# Matching an Acidic, Greasy Helical Site: A Minibinder Against S-adenosylmethionine Decarboxylase

How does a small protein hold a surface that is oily and charged at once? The target is the bacterial S-adenosylmethionine decarboxylase proenzyme, whose mature form supplies a building block for polyamine synthesis. On one of its helices, Ile33, Leu39, Met43, Val45 and Val49 sit among the acids Glu42, Asp46 and Glu50. Nearby lie Tyr109, Lys112, Gln113 and several asparagines. A binder has to cover the oily side chains without leaving the charged and polar ones unanswered.

Every structure and every outcome below is computed; none has been measured.

Target sequence: MAQIELQTIQRPQECSYLGRHILAEFYGCNSNILNNMELIEEMMVDAAVECGATVVEKSFHMFSPYGVSGVVIISESHLAIHTWPELGYAAVDLFTCGETCDPKVAYEYLKKQFNAISTSYSELKRGLMNAENGEVLIKPFEIKEQQ

Starting design, a 91-residue minibinder: GFVMQLETAYDIAEAIKKKLDPNDKNDASLIESIDDTKALIDKIIAKYRNGDGTAKEFEQLLEAAQRRVRIIKTPFKINQQDKAARALANQ

In silico complex, binder last:
């Protein structure tokens, strides 16, 4: 199913956190794929689009003799990668905010593209906020009573 | 124009798929990506025919389709090279 159709489904709900951060591990990847900076950049951009993000900027670097490191800046935060082609390993950060962007979708897309033998991930909720009384504290310090 | 560029991307993806072996593990994964790409292109064409979108949105959708085809081409070349190397080593 194309991800384009999914963007019309849900309104944001009140939530107790600002963002979702997936830290993903990809093992047994093809070294020639992991050492191809242009391909890695295009895959990361496509992962951002798949998960509902808006790409703002990107920066990728190739190390000699092996390795690609890069970031895709999105309106919703960022995606990042670093590859070790000599080990067949890639480390990926998928950090997103808001209800319209689902970082798990980006993870599943990259899983297909890297065709890794083994993958794993952890998900962290970032910006945990107290939601008691239906109110969420957005700023780090309280406004003192001066009114 | 617009539909012709999408049809070209579709035809490239289909031509690549026809050269793949669904019993090869790496090719099977690439076939899945190709099928997803073809489905995306069909949806974009349907959306365009229904007048459902702006010119800017269609420009972005065309770029996404073309990017997917570029993403397919490199693994295809790698898979073909790996198969040729295995065949030569096993002669």

The starting design is the first baseline, and the model gives it no pose it trusts. Each variant is compared with the baseline of the moment, and replaces it only if predicted to bind better.

## Variant 1: S33F

Evaluate S33F, made on the starting design: better binder, worse binder, or equivalent?

Result: Worse binder, by prediction. The baseline stays as it is.

Position 33 is on the binder's helix 2. The change swaps a small polar serine for a large aromatic phenylalanine. Neither version has a reliable pose, so the contacts cannot explain the drop.

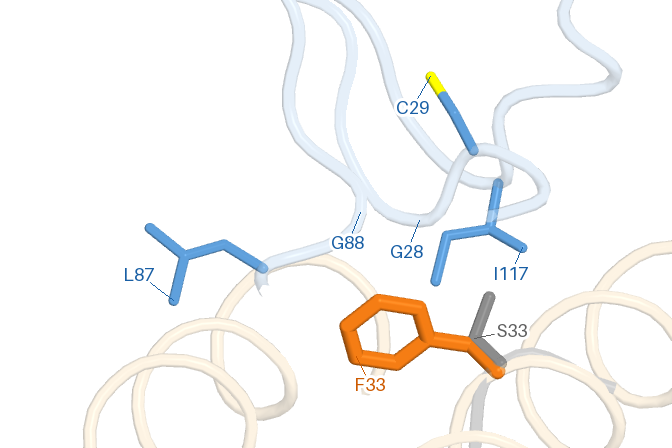
S33F, with the old side chain in gray, the new one in orange and target residues Gly28, Cys29, Leu87, Gly88 and Ile117 in blue; the old binder is laid onto the new pose. Throughout, dashed lines are the polar contacts of just the one model drawn; the text counts only contacts that most of the models share.

## Variant 2: N79Y

Does the N79Y variant represent an improvement in binding to the target?

Result: Yes, a large predicted improvement. N79Y joins the baseline.

Position 79 is on the binder's helix 3. Asn79 had no dependable placement, whereas Tyr79 is modelled packing against the target's Ile33. A likely reason is that a broad aromatic ring covers an oily side chain better than a small polar amide does.

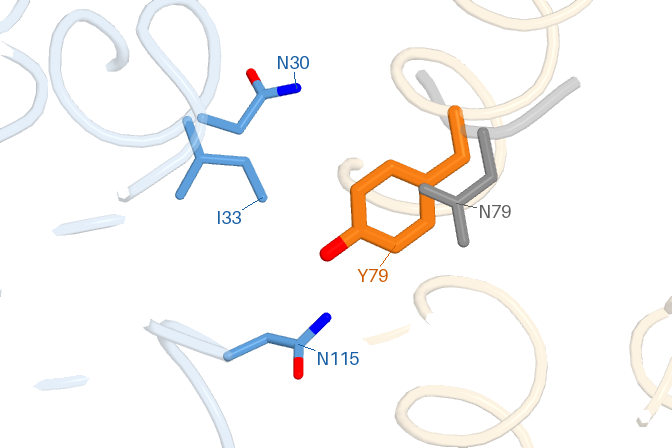
N79Y beside target residues Asn30, Ile33 and Asn115.

## Variant 3: S33F

For binding to the target, is the S33F variant, now made alongside Tyr79, an upgrade or a downgrade?

Result: A downgrade, and a large one, by prediction. Ser33 stays.

In the baseline, the binder's Ser33 now hydrogen-bonds to the target's Gln113. With Phe33, the confident pose disappears. Phenylalanine's side chain cannot form that hydrogen bond, which may contribute, though losing one contact hardly accounts for so large a fall.

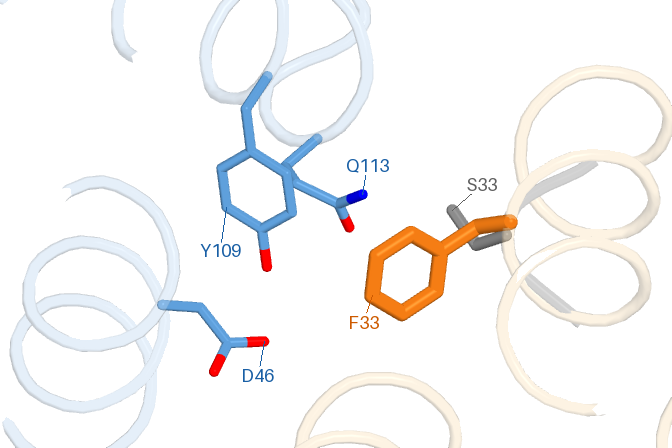
S33F near target residues Asp46, Tyr109 and Gln113, with the variant laid onto the earlier design's pose.

## Variant 4: R68H

Is this binder a worse binder after R68H than the baseline is?

Result: Yes, it is predicted to bind far worse. Arg68 stays.

Arg68, on the binder's helix 3, forms salt bridges with the target's Asp46 and Glu50. His68 has no trusted placement. Histidine is shorter and mostly uncharged at neutral pH, so it probably answers two acids poorly.

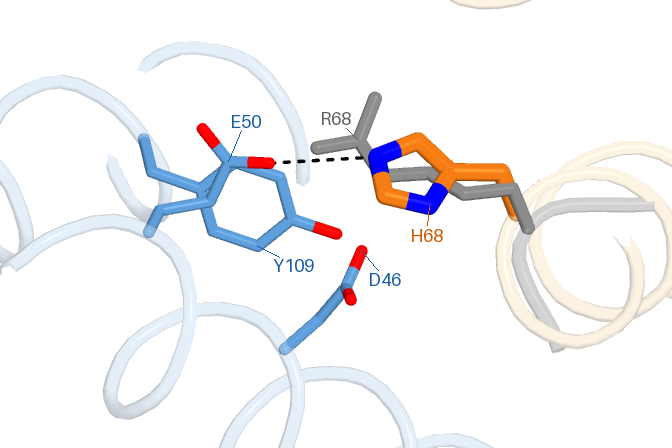
R68H beside target residues Asp46, Glu50 and Tyr109.

## Variant 5: D82E

Evaluate D82E: better binder, worse binder, or equivalent?

Result: Better binder, by prediction. D82E joins N79Y in the baseline.

On the binder's helix 3, Asp82 hydrogen-bonds to the target's Asn30. Glu82 keeps that bond and adds one to Asn32. The charge is unchanged, so the gain plausibly comes from the longer side chain's reach.

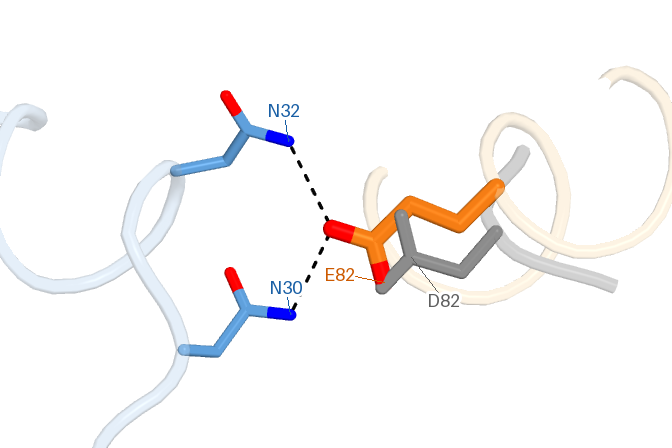
D82E beside target residues Asn30 and Asn32.

## Variant 6: S33F

Does the S33F variant, made with Tyr79 and Glu82 present, represent an improvement in binding to the target?

Result: No, a large regression is predicted. Ser33 stays.

The binder's Ser33 now makes only slight contact with the target's Gln113, so little is given up directly. Even so, Phe33 leaves the model without a convincing pose. The contacts do not show why.

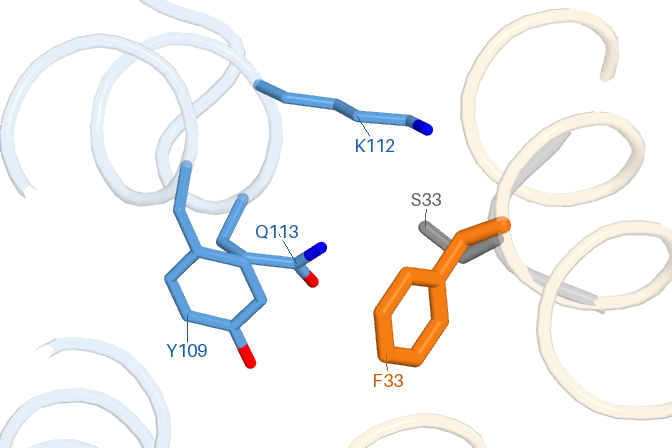
S33F near target residues Tyr109, Lys112 and Gln113, with the variant laid onto the earlier design's pose.

## Variant 7: Y79L

For binding to the target, is the Y79L variant an upgrade or a downgrade?

Result: A downgrade, predicted to be large. Tyr79 stays.

Tyr79 packs against the target's Ile33; Leu79 merely grazes Asn30. The binder's Pro75 also loses its packing on Ile33, while its Arg70 gains contact with the target's Glu42. Leucine is oily too, so greasiness alone seems insufficient here; the size of the aromatic ring probably matters.

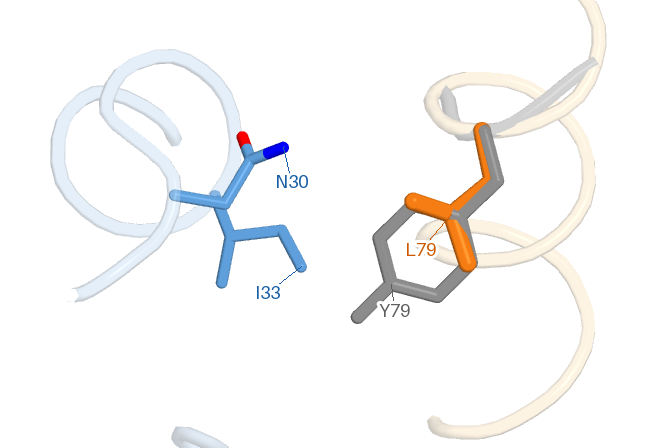
Y79L beside target residues Asn30 and Ile33.

## Variant 8: E82L

Is this binder a worse binder after E82L than the baseline is?

Result: Yes, far worse, according to the prediction. Glu82 stays.

The binder's Glu82 hydrogen-bonds to the target's Asn30 and Asn32. Leu82 has no credible placement. Leucine's side chain cannot hydrogen-bond, so it would leave both polar asparagines without a partner, a probable part of the loss.

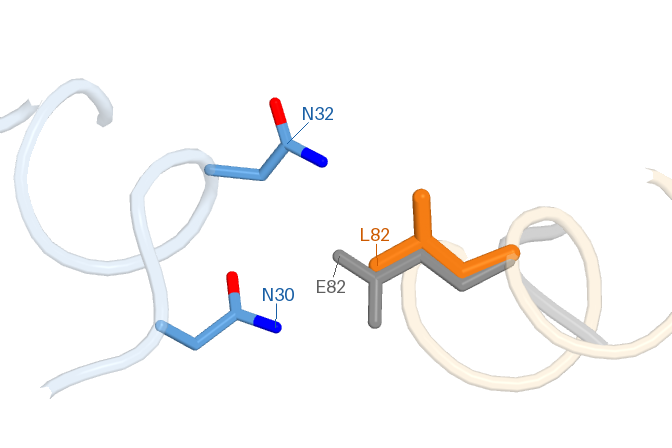
E82L near target residues Asn30 and Asn32, with the variant laid onto the earlier design's pose.

## Variant 9: P75T

Evaluate P75T: better binder, worse binder, or equivalent?

Result: Better binder, by prediction. P75T joins N79Y + D82E in the baseline.

On the binder's helix 3, Pro75 packs against the target's Ile33 and Leu39. Thr75 touches those two and Met43 only lightly, and the binder's Ser29 loses its contact with Asn115. The contacts therefore do not explain the gain. Proline generally fits poorly inside a helix, so a more comfortable helix is one possibility.

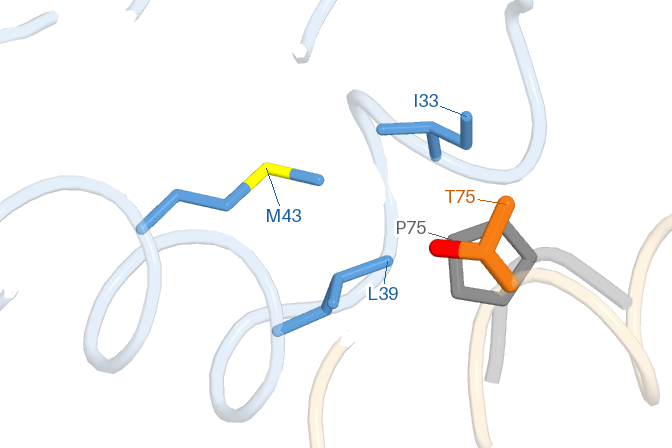
P75T beside target residues Ile33, Leu39 and Met43.

## Variant 10: I71R

Does the I71R variant represent an improvement in binding to the target?

Result: No, a large regression is predicted. Ile71 stays.

Ile71, on the binder's helix 3, packs against the target's Leu39, Glu42, Met43 and Asp46. Arg71 keeps the first three, forms a salt bridge with Asp46, and hydrogen-bonds to Tyr109 and Gln113. Meanwhile, the binder's Arg68 loses its own bridge to Asp46, and Ser29 gains packing on Asn115. Perhaps a long charged chain suits this largely buried-looking, oily spot badly, despite its added bonds.

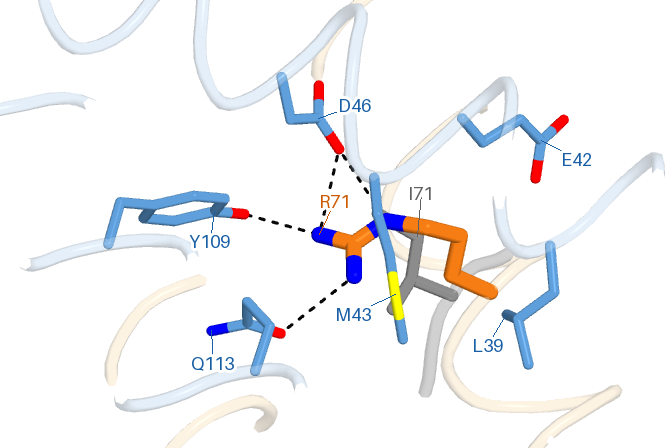
I71R among target residues Leu39, Glu42, Met43, Asp46, Tyr109 and Gln113.

## Variant 11: I71W

For binding to the target, is the I71W variant an upgrade or a downgrade?

Result: A downgrade, again predicted to be large. Ile71 stays.

Trp71 packs against the target's Leu39, Met43 and Gln113, but gives up Glu42 and Asp46. The binder's Arg68 again loses its bridge to Asp46, while Ser29 again gains Asn115. Tryptophan is oily but much larger than isoleucine, so its bulk may be the difficulty.

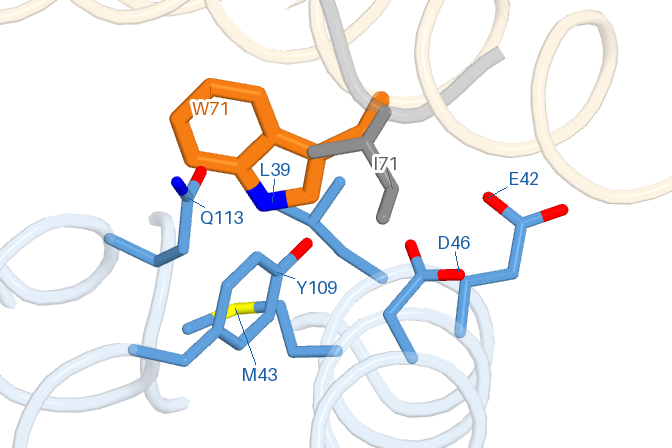
I71W among target residues Leu39, Glu42, Met43, Asp46, Tyr109 and Gln113.

## Variant 12: I71N

Is this binder a worse binder after I71N than the baseline is?

Result: Yes, it is predicted to bind far worse. Ile71 stays.

Asn71 still packs against the target's Leu39 and hydrogen-bonds to Asp46, but loses Glu42 and Met43. The binder's Arg68 loses its bridge to Asp46 here too. A small polar side chain probably makes a poor substitute for an oily one beside Leu39 and Met43.

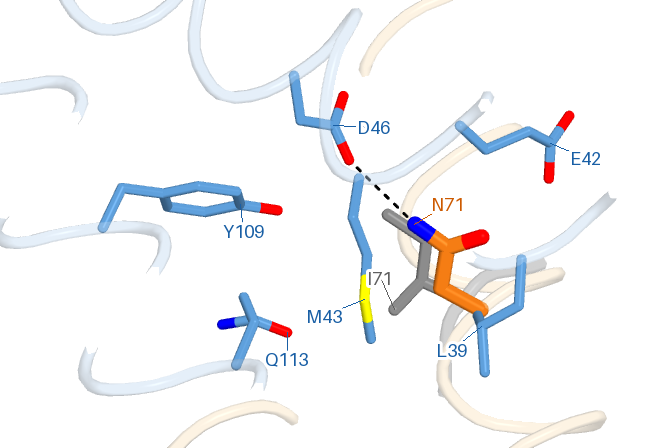
I71N among target residues Leu39, Glu42, Met43, Asp46, Tyr109 and Gln113.

## Variant 13: R67Y

Evaluate R67Y: better binder, worse binder, or equivalent?

Result: Worse binder, by a large predicted margin. Arg67 stays.

Arg67, on the binder's helix 3, packs against the target's Glu42, Val45 and Asp46, and also forms a salt bridge with Asp46. Tyr67 has no pose worth trusting. Tyrosine carries no positive charge to offer these acids, a likely reason for the loss.

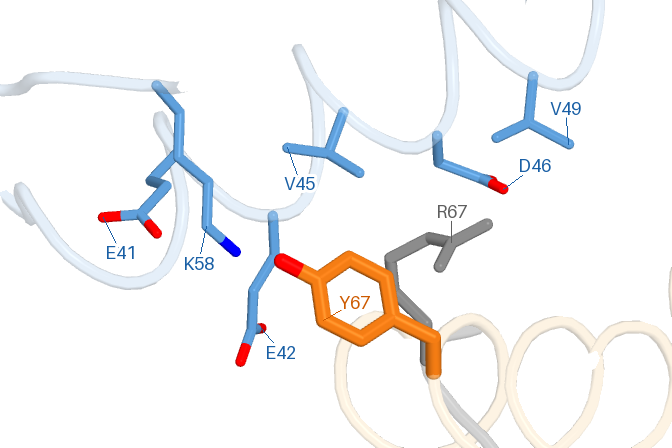
R67Y near target residues Glu41, Glu42, Val45, Asp46, Val49 and Lys58.

## Variant 14: S33F

Does the S33F variant, made with Tyr79, Glu82 and Thr75 present, represent an improvement in binding to the target?

Result: Yes, a predicted improvement. S33F joins N79Y + D82E + P75T in the baseline.

The binder's Ser33 only brushes the target's Gln113, while Phe33 packs against both Tyr109 and Gln113. An aromatic ring offers more surface to Tyr109 than serine can. Since the previous S33F test, the baseline has changed only by P75T, so the effect of Phe33 appears to depend on its background. The contacts do not reveal how.

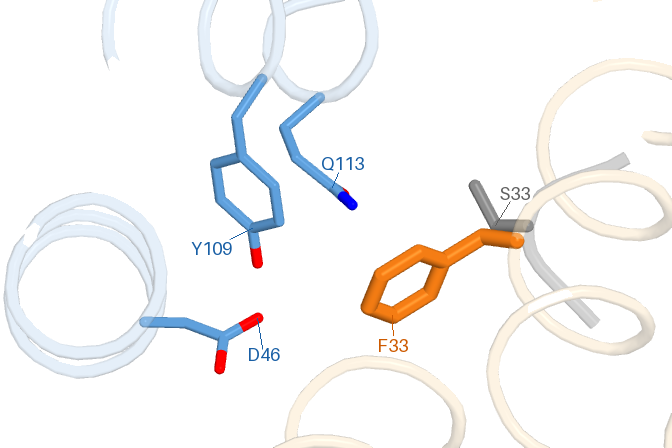
S33F beside target residues Asp46, Tyr109 and Gln113.

## Variant 15: S29R

For binding to the target, is the S29R variant an upgrade or a downgrade?

Result: Neither; the prediction is a sideways move. Ser29 stays.

On the binder's helix 2, Ser29 lightly touches the target's Lys112 and Asn115. Arg29 packs against Asn115, and the binder's Tyr79 gains a hydrogen bond to that same residue. These extras bring no predicted gain, perhaps because a positive charge is poorly placed near Lys112.

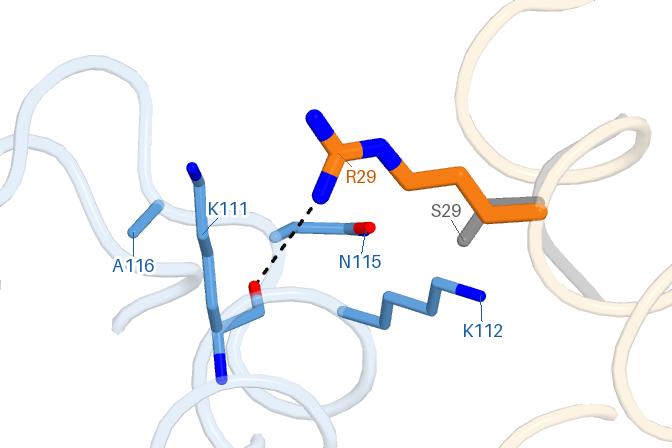
S29R near target residues Lys111, Lys112, Asn115 and Ala116.

## Variant 16: N26T

Is this binder a worse binder after N26T than the baseline is?

Result: No, it is predicted to bind about the same. Asn26 stays.

On the binder's helix 2, Asn26 hydrogen-bonds to the target's Asn115; Thr26 makes only faint contact with it. That bond apparently contributes little to the predicted binding.

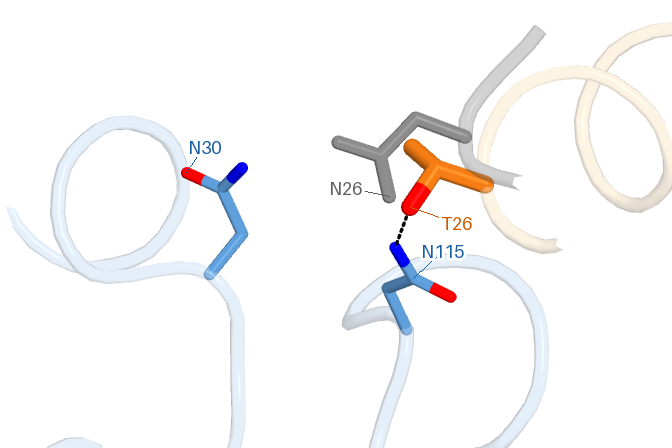
N26T beside target residues Asn30 and Asn115.

## Variant 17: I71L

Evaluate I71L: better binder, worse binder, or equivalent?

Result: Worse binder, by a large predicted margin. Ile71 stays.

Leu71 keeps the binder's packing on the target's Glu42, Met43 and Asp46 but loses Leu39. Leucine matches isoleucine in size and oiliness and differs in where it branches, so side-chain shape may matter here.

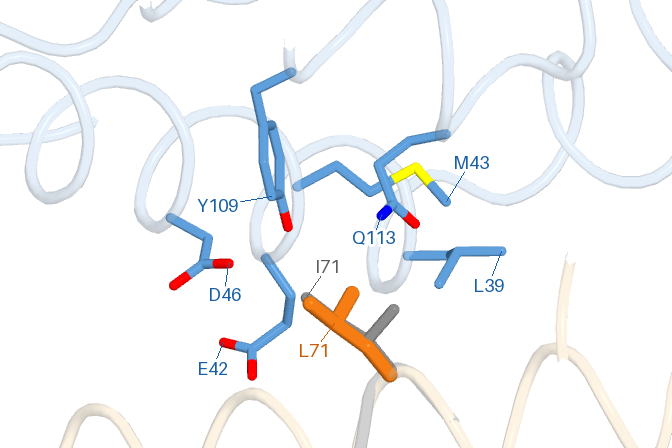
I71L among target residues Leu39, Glu42, Met43, Asp46, Tyr109 and Gln113.

## The best design

The overall best is the baseline from variant 14, carrying S33F + N79Y + P75T + D82E. It is predicted to bind far better than the starting design, and its modelled interface is confident.

Final design: GFVMQLETAYDIAEAIKKKLDPNDKNDASLIEFIDDTKALIDKIIAKYRNGDGTAKEFEQLLEAAQRRVRIIKTTFKIYQQEKAARALANQ

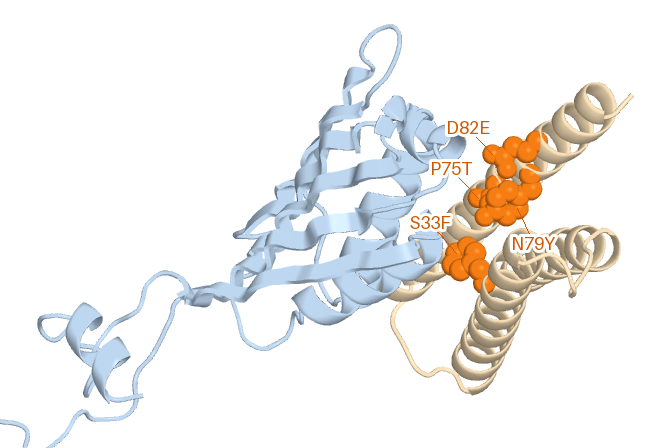
The whole final complex, with the target in pale blue, the binder in pale orange, and the side chains that differ from the start as orange spheres.

## What this target wants from a binder

The predictions favor a binder whose helix 3 carries most of the interface. Arginines at 67 and 68 answer the target's Asp46 and Glu50, and the one replacement tried at each, tyrosine and histidine respectively, is predicted to be costly. Arg70 also bridges to Glu42, though no variant tests it.

Between these charges, position 71 favors isoleucine. Arginine, tryptophan, asparagine and even leucine all fare much worse there, so added bonds, added bulk or oiliness alone are not enough. Position 79 favors tyrosine against Ile33 over both asparagine and leucine. Position 82 favors an acid that can hydrogen-bond to Asn30 and Asn32, with glutamate ahead of aspartate and leucine best avoided.

Position 75 favors threonine over proline, for reasons the contacts leave open. On helix 2, phenylalanine at 33 can cover Tyr109 and Gln113, but it is predicted to help only in the background that includes Thr75, so it is worth retesting as a design changes. Positions 26 and 29, near Asn115, look tolerant of the changes tried.

The broader lesson is to match charge with charge and oily surface with well-shaped oily side chains, and not to judge a change by its number of contacts alone.